User: The target is a bacterial DUF4258 domain-containing protein, and the binder is an antibody Fv.

Target sequence: MSPLSESGRPQSPFLSTEYFREIRERADRVRITDRWILLALQRPVAESVQQDGRIKRWVYIPEERRYLRVILLADGITVHNAFFDRRFRP

Starting design: VH: QVQLVQSGGEVKKPGASVKVSCKASGYIFTEGHLSWVRQAPGQGLEWMGWILTSDGKVKYAQKVQGRVSMTIDTHTSTANMELRSLRSDDTAVYYCAKIGSYAGGSDGGYGRDVWGQGTTVTVSS VL: DVVMTQSPLSLPVTLGQPASISCRSSQSDDDEFILVILSWFQQRPGQSPRRLIYKVSNRDSGVPDRFSGSGSGTDFTLKISRVEAEDVGVYYCMQFFLKIITFGGGTKVEIK

Here is the predicted structure of the unmutated complex.
């Protein structure tokens, strides 16, 4: 669906920082799909704003029975981080 | 207060290039993206591209792909847009704009959009 | 490429009466999970644009409650319940889809 990037990874349908594009290749992060990140962008179950203006969003991932936390830059669009948050309680 | 202040208007001949600068203040420059939008006289808004201010990654509108370059200087909190091989139909007001597509809960993040004052570029023989 | 079509192009309105502006996208939002963000902008004469509505129906801070947005799929609407003199200007819908921003052609609102 998405065109490939110069690194051979399919292009994500969302903006992301270079930091995020690098860290998503970690063994503990590589299974987090663009689809799950999009779900957090579209229909988060919770949201909060950090002091630096970055935005935290959470979404439940049924396939993993876990909550995914997505960190956005202050623009509310650009993905900076994504990881499972076992401490989150809705 | 968040501001985007643009460079002054320019008159150019067809075939020349123009560079418009956009200086940001009042927020953390590297925490989002900036868009460039132009408006020809009596016409609507036309998106030209965005630049991710954290690392300089760009996306250009297809109509200007190959003629436009967008860059940032994080030391001066400045974005630049260069348009090459100018034509008369490039005559327009050029805006830089900080547009969040989601207001992010209205606090702390950039809830409101911010636009520069516009830079008039006139391309005439 | 996404095309955003607005109607009407010109909308003369009597003060105190409602106004309705339509925006149609060539990109449907009924595909798989695709990020689609629709916003409405106002440009008063001689001014830079400003956002009124984000995410289809959410008013930005400071926007009067006479403005409302609605819609889904390919069809979206901006309504002004009671037009005031300060509402004169051009209104644009904007869609963010697959990292591309597209504006509608604009609707000029003026007092008749």
């Amino acid at each position: 669906m998405s065109p490939l990037s110069e690194s051979g990874r399919p292009q994500s349908p969302f903006l992301s920082t270079e930091y995020f594009r690098e860290i998503r290749e970690r063994a503990d992060r590589v299974r987090i799909t663009d689809r799950w990140i999009l779900l957090a962008l579209q229909r988060p179950v919770a949201e909060s704003v950090q002091q630096d203006g970055r935005i935290k969003r959470w979404v439940y991932i049924p396939e993993e029975r876990r909550y995914l936390r997505v960190i956005l830059l202050a623009d509310g669009i650009t993905v900076h981080n994504a990881f499972f948050d076992r401490r989150f309680r809705p | 207060q968040v501001q985007l202040v643009q460079s002054g208007g320019e008159v150019k001949k067809p075939g020349a290039s123009v560079k418009v600068s956009c200086k940001a203040s009042g927020y953390i420059f590297t925490e989002g993206h900036l868009s460039w939008v132009r408006q020809a006289p009596g016409q609507g808004l036309e998106w030209m591209g965005w630049i991710l201010t954290s690392d300089g990654k760009v996306k250009y509108a297809q109509k200007v792909q190959g003629r436009v370059s967008m860059t940032i200087d994080t030391h001066t909190s400045t974005a630049n847009m260069e348009l090459r091989s100018l034509r008369s139909d490039d005559t327009a007001v050029y805006y830089c704009a900080k547009i969040g597509s989601y207001a992010g809960g209205s606090d702390g993040g950039y809830g409101r959009d911010v636009w520069g004052q516009g830079t008039t570029v006139t391309v005439s023989s | 490429d996404v095309v955003m079509t607005q109607s009407p192009l010109s909308l003369p309105v009597t003060l105190g009466q409602p106004a309705s502006i339509s925006c149609r996208s060539s990109q449907s939002d009924d595909d798989e999970f695709i990020l689609v963000i629709l916003s409405w902008f106002q440009q008063r004469p001689g001014q830079s644009p400003r956002r009124l509505i984000y995410k289809v129906s959410n008013r930005d801070s400071g926007v009067p409650d006479r403005f409302s947005g609605s819609g889904s799929g390919t069809d979206f609407t901006l309504k002004i319940s009671r037009v005031e003199a300060e509402d004169v200007g051009v209104y644009y819908c904007m869609q963010f889809f697959l990292k591309i921003i597209t504006f509608g052609g604009g609707t000029k609102v003026e007092i008749k």

How does this design sit on the target?

Advisor: All structures and binding effects here are computed, so however plausible, they remain unmeasured. H: and L: mark the binder's heavy and light chains, target residues have no prefix, and numbering is sequential along each chain.

The heavy chain grips the target loop around D75. H:E31 makes backbone hydrogen bonds with A74 and D75 and a salt bridge with R54, H:H33 bonds to D75, and H:Y110 rests on A74. Elsewhere, H:D55 bonds to the backbone of E18, and H:Y102 meets E47. H:W50 and L:F96 cover L15, while L:F33, L:I34 and L:L35 line the helix bearing R35, L41 and Q42.

User: Estimate whether H:E31V + L:L98I improves, impairs or maintains binding.

Advisor: It likely impairs predicted binding, so the starting design remains the current lead. Valine has no charge to pair with R54, and both H:V31 and H:H33 lose backbone hydrogen bonds to D75. L:I98 touches P13 as leucine does, which points toward the heavy-chain mutation as the cost.

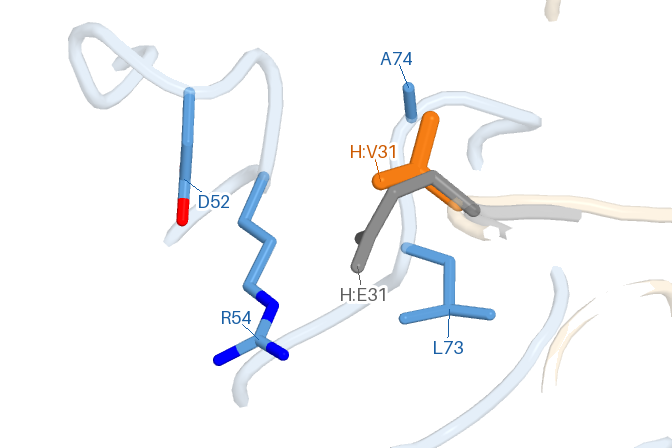
H:E31V, with the old side chain gray, the new one orange, and target residues D52, R54, L73 and A74 blue. Only one of the repeated predictions is pictured each time, with dashes for its possible hydrogen bonds; a bond that most other predictions lack is treated as absent in the text.

User: Rate H:S54Y + L:E32P as positive, negative or null for affinity.

Advisor: Positive, by prediction, and this mutant becomes the current lead. H:S54 only grazes T17, whereas tyrosine spreads its ring across T17, L73 and H80, and H:L52 also settles against T17. L:32 makes no lasting contact either way, so the added packing is the likelier explanation.

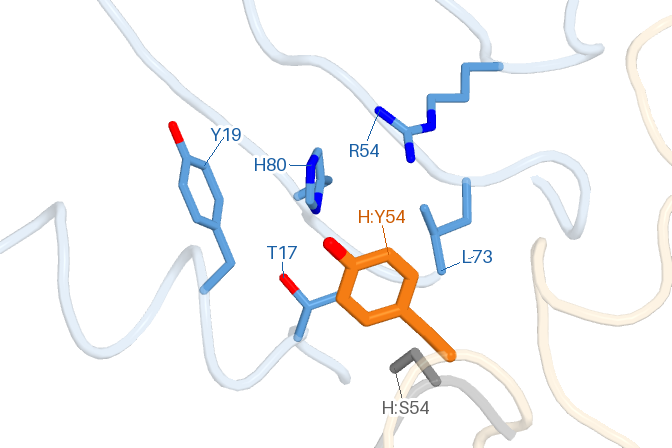
H:S54Y beside T17, L73 and H80.

User: Does H:Y54I + H:Y110K improve complementarity at the interface?

Advisor: No, modelled binding worsens. Isoleucine at H:54 keeps T17 but no longer reaches L73 or H80. Lysine at H:110 gives up the tyrosine's packing against A74 and D75 and its backbone bond with A74. Either lost ring could account for the decline.

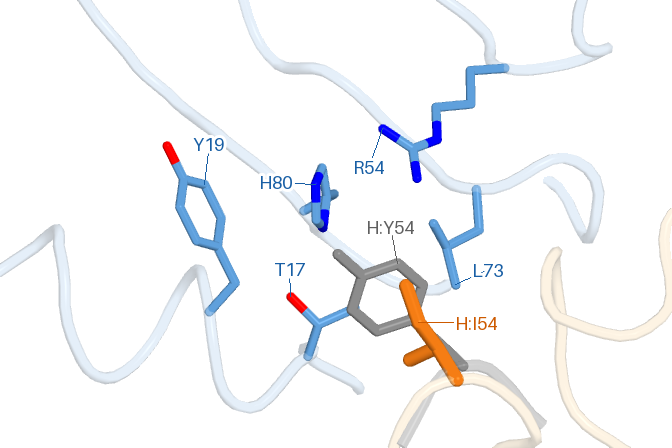
H:Y54I with T17, L73 and H80.

User: Does H:D55A + H:G108A retain, exceed or fall short of the current lead's binding?

Advisor: It falls far short in the prediction, with no reliable placement on the target. In the current lead, H:D55 bonds to the backbone of E18, and H:G108 just brushes V49. Alanine may remove a polar anchor at the first site or restrict the loop at the second, but there are no trustworthy new contacts to check.

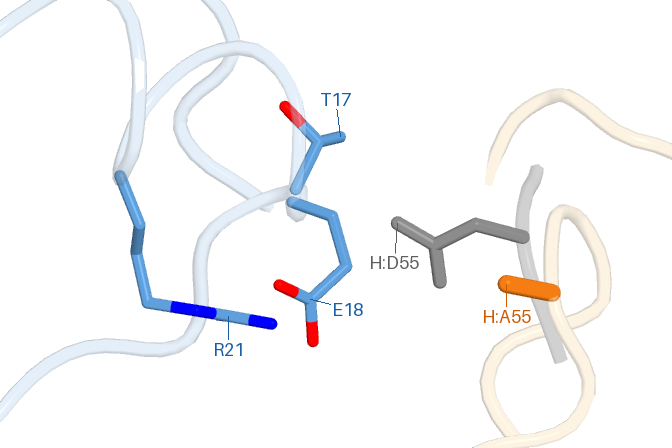
H:D55A near T17, E18 and R21.

User: Does H:K57E + H:G105Y bind more tightly than the current lead?

Advisor: No, predicted binding is essentially unchanged, and neither mutation is kept. H:E57 turns a like-charge encounter with R21 into a salt bridge, and H:Y105 lies against E47, which glycine hardly reaches. Losses elsewhere may cancel these gains: H:H33 leaves L15, L:L35 leaves Q42, and H:Y110 drops its backbone bond with A74.

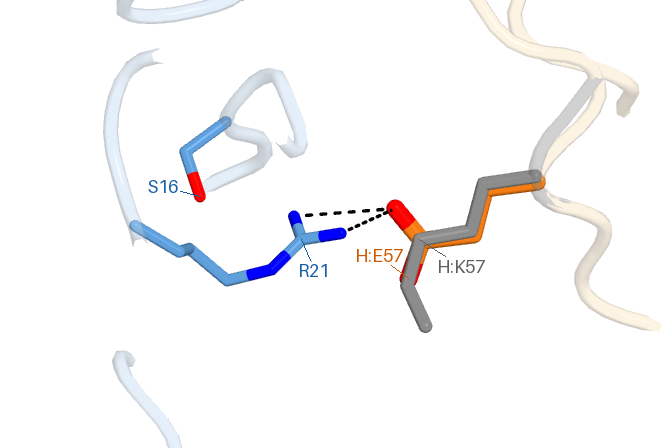
H:K57E beside S16 and R21.

User: With H:Y102H + L:F33E, would the binder hold the target more firmly?

Advisor: No, it is expected to hold far less firmly, and no dependable pose emerges. In the current lead, H:Y102 lies against E47 and R57, and L:F33 against R35. Broad rings may suit these long side chains better than the replacements do, even though glutamate could in principle pair with R35.

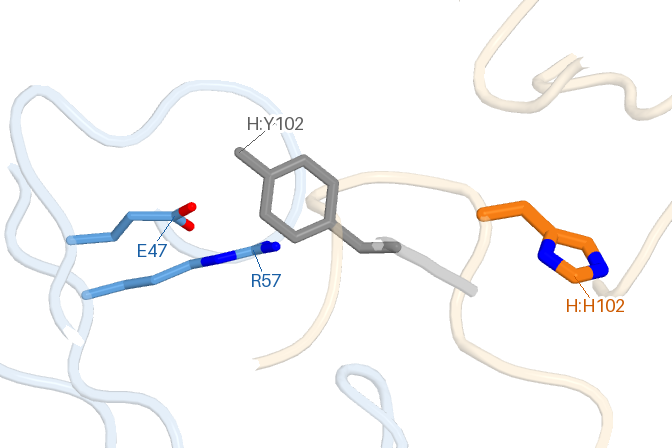
H:Y102H near E47 and R57, with the mutant laid onto the earlier pose.

User: Is H:E31R + H:S101E likely to improve, impair or maintain binding?

Advisor: It is predicted to impair binding severely, leaving the pose uncertain. Arginine puts a positive charge where H:E31 pairs with R54. H:S101 bonds to the backbones of D75 and G76 and touches I77, so glutamate there would add bulk and negative charge near D75. Repulsion is plausible at both sites.

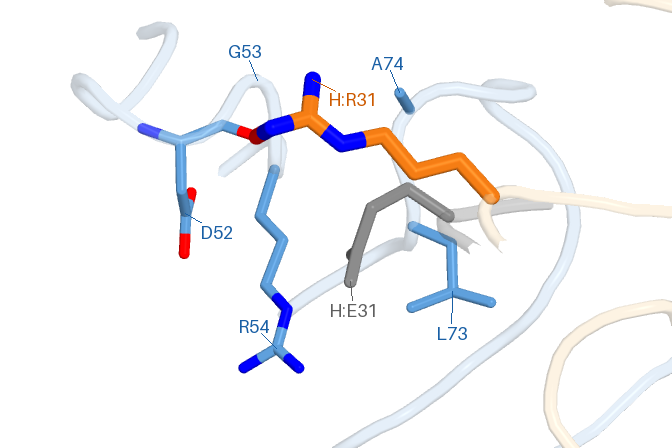
H:E31R among D52, R54, L73 and A74.

User: Is H:G105I + L:L98G positive, negative or null for affinity?

Advisor: Most likely positive, as computed, making this the current lead. The contacts do not explain why. H:G105 skims E47, while isoleucine finds no stable partner. Glycine at L:98 trades leucine's packing against P13 for glancing contact with P13 and L15, and L:L35 leaves Q42.

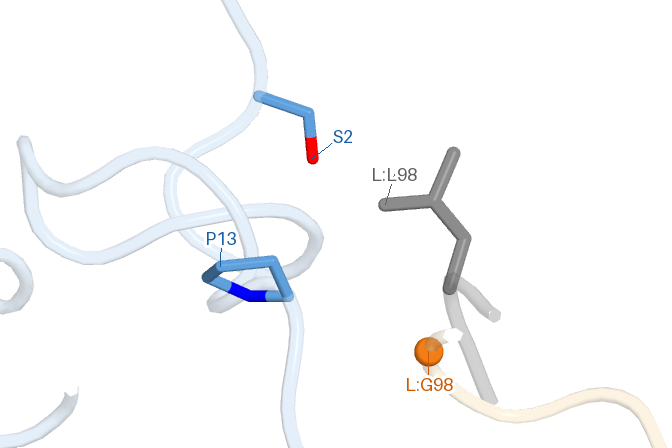
L:L98G with S2 and P13.

User: Does H:I105W + L:I34R give a better fit to the target?

Advisor: No, predicted binding worsens. Tryptophan gains contact with V45, A46 and E47, including a backbone hydrogen bond to E47. However, L:R34 loses the isoleucine's backbone bond to Q42, H:S101 loses its bond to G76, and H:Y102 leaves V49 and I55. The large ring may gain its surface at its neighbors' expense.

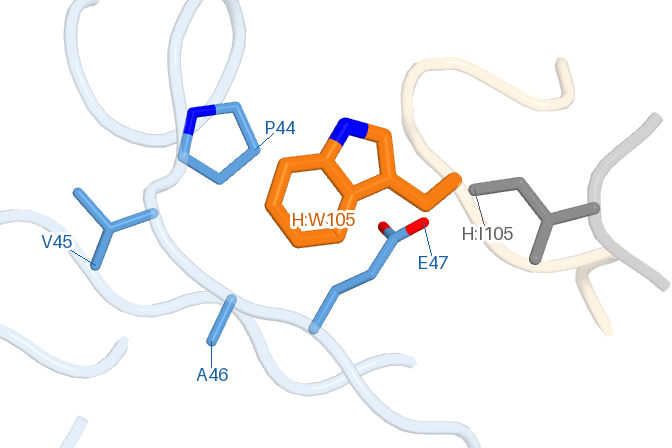
H:I105W beside V45, A46 and E47, with the old binder laid onto the new pose.

User: Determine whether H:Y54N + L:F96M retains, exceeds or falls short of the current lead's binding.

Advisor: It falls short in the model. Asparagine keeps T17 but loses the tyrosine's contact with H80. Methionine still covers L15 and I77, as L:F96 does. H:D55 gains a salt bridge with R21, while L:I34 loses its bond to Q42. As with isoleucine, the result suggests that H:54 benefits from a ring reaching H80.

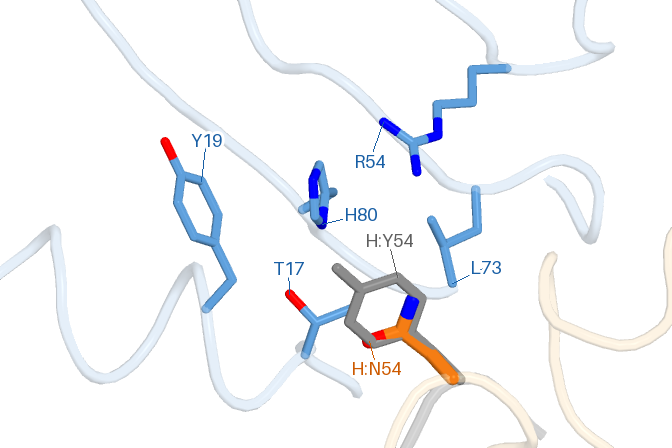
H:Y54N near T17, L73 and H80.

User: Is H:E31D + L:L35F a tighter binder than the current lead?

Advisor: No, computed binding is weaker. Aspartate keeps the charge and the backbone bonds with A74 and D75, but it is one carbon shorter and loses the R54 salt bridge. L:F35 keeps L41 and adds I77, while H:S101 loses its contacts with D75, G76 and I77. Both shorter reach and crowding around I77 could contribute.

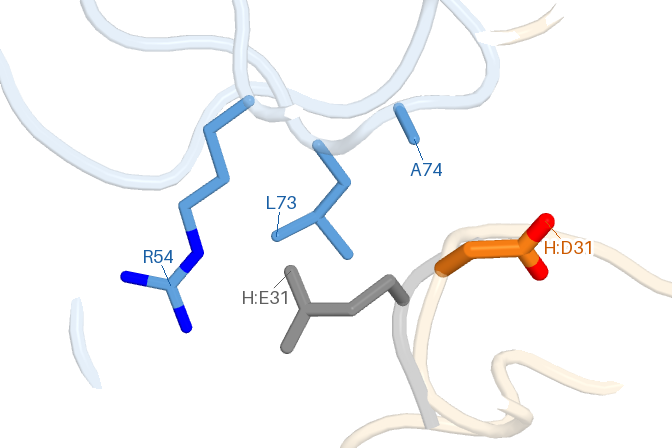
H:E31D beside R54, L73 and A74.

User: Would H:Y54R + L:I34P give a firmer hold?

Advisor: No, the predicted hold is far weaker, and the binder sits differently. H:R54 bonds to the backbone of P13, away from the tyrosine's site on T17 and H80. Proline at L:34 loses the backbone bond to Q42 and makes no lasting contact. Its rigid ring and missing amide hydrogen may suit this loop poorly.

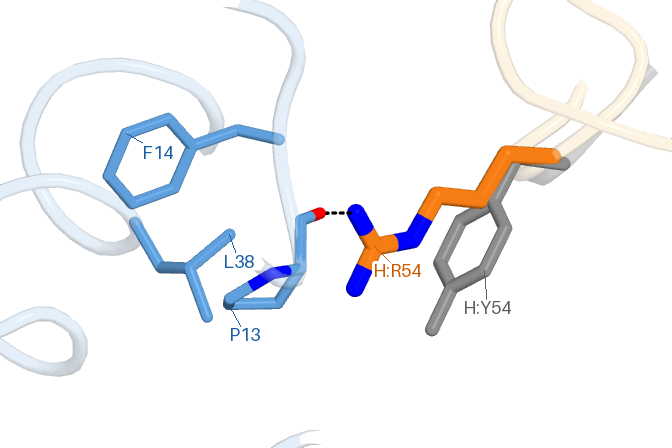
H:Y54R with P13, F14 and L38, the old binder laid onto the new pose.

User: Estimate whether H:Y110E + L:G98S improves, impairs or maintains binding.

Advisor: It likely impairs modelled binding. Serine at L:98 makes fuller contact with P13 than glycine, but H:E110 loses the tyrosine's contact with A74, and H:S101 lets go of G76 and I77. Lysine also disengages at H:110, suggesting that the site prefers a ring to either charge.

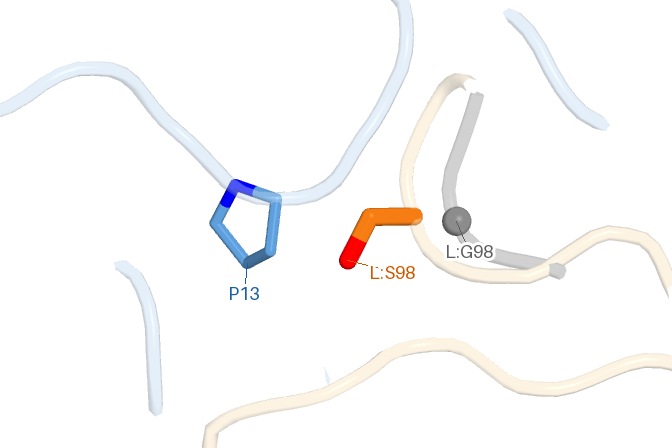
L:G98S next to P13.

User: How does H:K57V + H:G100Y rate for affinity?

Advisor: Negative, by prediction. Valine removes the positive charge near R21 and touches E18. Tyrosine reaches I77 from a position where glycine only grazes D75. Meanwhile, H:H33 and H:S101 lose backbone hydrogen bonds to the D75–G76 stretch, so bulk at H:100 may disturb that close approach.

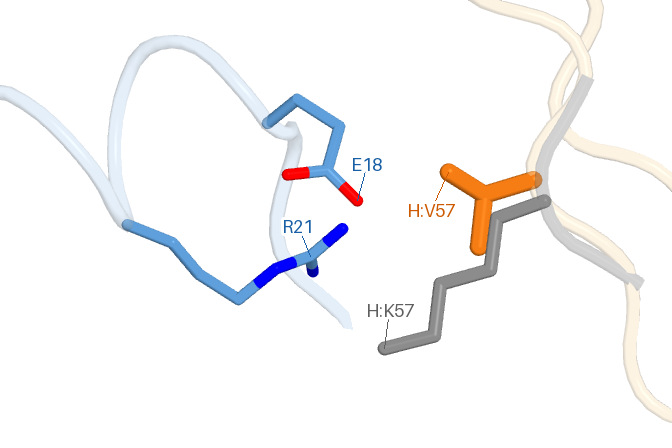
H:K57V near E18 and R21.

User: Does H:G100N + L:F96Y improve complementarity?

Advisor: No, binding is expected to worsen. Asparagine lies more fully against D75 than glycine, and H:Y102 trades V49 for R57 and G76. L:Y96 keeps I77 but loses L15, perhaps because its added hydroxyl fits poorly in this hydrophobic patch.

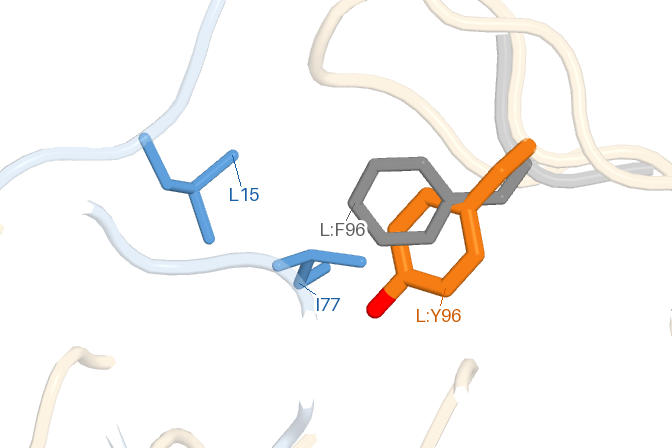
L:F96Y with L15 and I77.

User: Does H:G104K + L:K99E match, exceed or fall short of the current lead?

Advisor: It exceeds it in predicted binding and becomes the current lead. H:104 has no stable contact before or after. L:K99 bonds to the backbone of S12 and lies along P13, F14 and L15, whereas glutamate rests on S12 and L15. Nearby, L:I34 gains P13 and L:L35 makes a backbone bond with it, as contacts with R35 and Q42 disappear. H:K57 also bonds to the backbone of S16. The benefit may come from this resettling, since no new salt bridge appears.

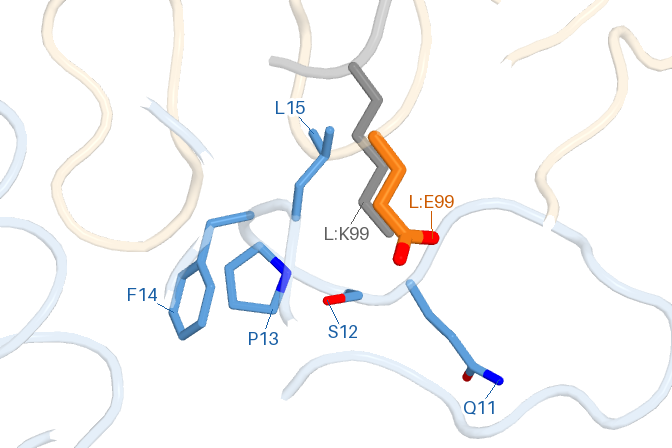
L:K99E beside S12, P13, F14 and L15.

User: Does H:K57R + H:S101I bind more tightly than the current lead?

Advisor: No, modelled binding is weaker. Arginine keeps the S16 bond and adds a salt bridge with E18, but brings its charge close to R21. Isoleucine presses against I77, where serine now only skims A74, D75 and G76. Repulsion or crowding may outweigh the new contacts.

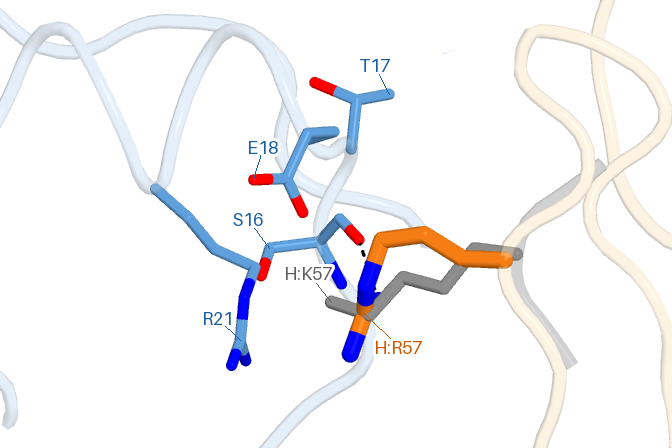
H:K57R among S16, T17, E18 and R21.

User: Would the binder hold on more firmly with H:I28T + H:S101I?

Advisor: No, less firmly, according to the prediction. Threonine loses the faint contact of H:I28 with D52, and H:I101 again meets I77. Both mutants carrying H:S101I decline, which suggests that a branched side chain fits poorly here, although neither isolates it.

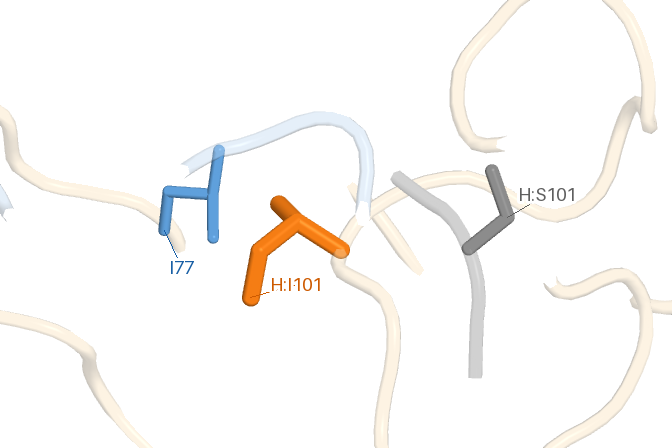
H:S101I beside I77, with the old binder laid onto the new pose.

User: Which design is best overall?

Advisor: The one carrying H:S54Y + H:G104K + H:G105I + L:E32P + L:L98G + L:K99E. It is predicted to bind far better than the start, with a confidently modelled interface in which H:I105 lies along E47, S48 and V49.

Final design: VH: QVQLVQSGGEVKKPGASVKVSCKASGYIFTEGHLSWVRQAPGQGLEWMGWILTYDGKVKYAQKVQGRVSMTIDTHTSTANMELRSLRSDDTAVYYCAKIGSYAKISDGGYGRDVWGQGTTVTVSS VL: DVVMTQSPLSLPVTLGQPASISCRSSQSDDDPFILVILSWFQQRPGQSPRRLIYKVSNRDSGVPDRFSGSGSGTDFTLKISRVEAEDVGVYYCMQFFGEIITFGGGTKVEIK

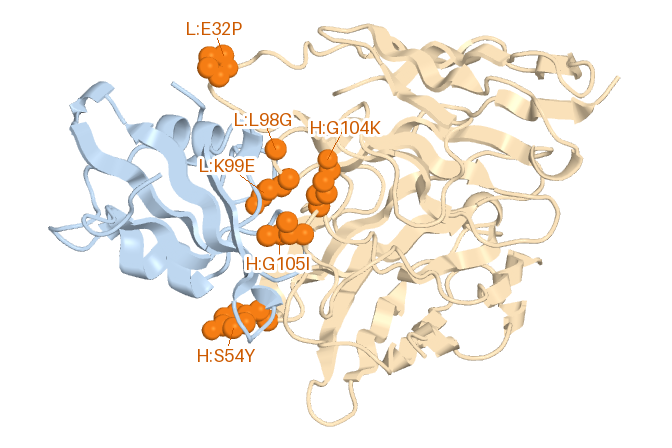
The final complex, with the target pale blue, the binder pale orange, and side chains that differ from the start as orange spheres.

User: What does this target want from a binder?

Advisor: The mutations come in pairs, so single-position preferences are inferences. The predictions favor a close grip on the A74–I77 loop: a glutamate at H:31 long enough to reach R54, H:H33 bonding to D75, tyrosines at H:102 and H:110, and small residues at H:100 and H:101.

Around that core, they favor an aromatic ring at H:54 spanning T17 and H80, with H:D55 bonding to the backbone of E18. Hydrophobic side chains at H:W50, L:L35 and L:F96 cover the patch formed by F14, L15 and I77, and the best design has glycine at L:98 and glutamate at L:99 beside it.

They disfavor shortening H:31 or reversing its charge, replacing the interface rings with smaller or charged side chains, and adding bulk that costs hydrogen bonds to D75 and G76, even when it brings new contacts.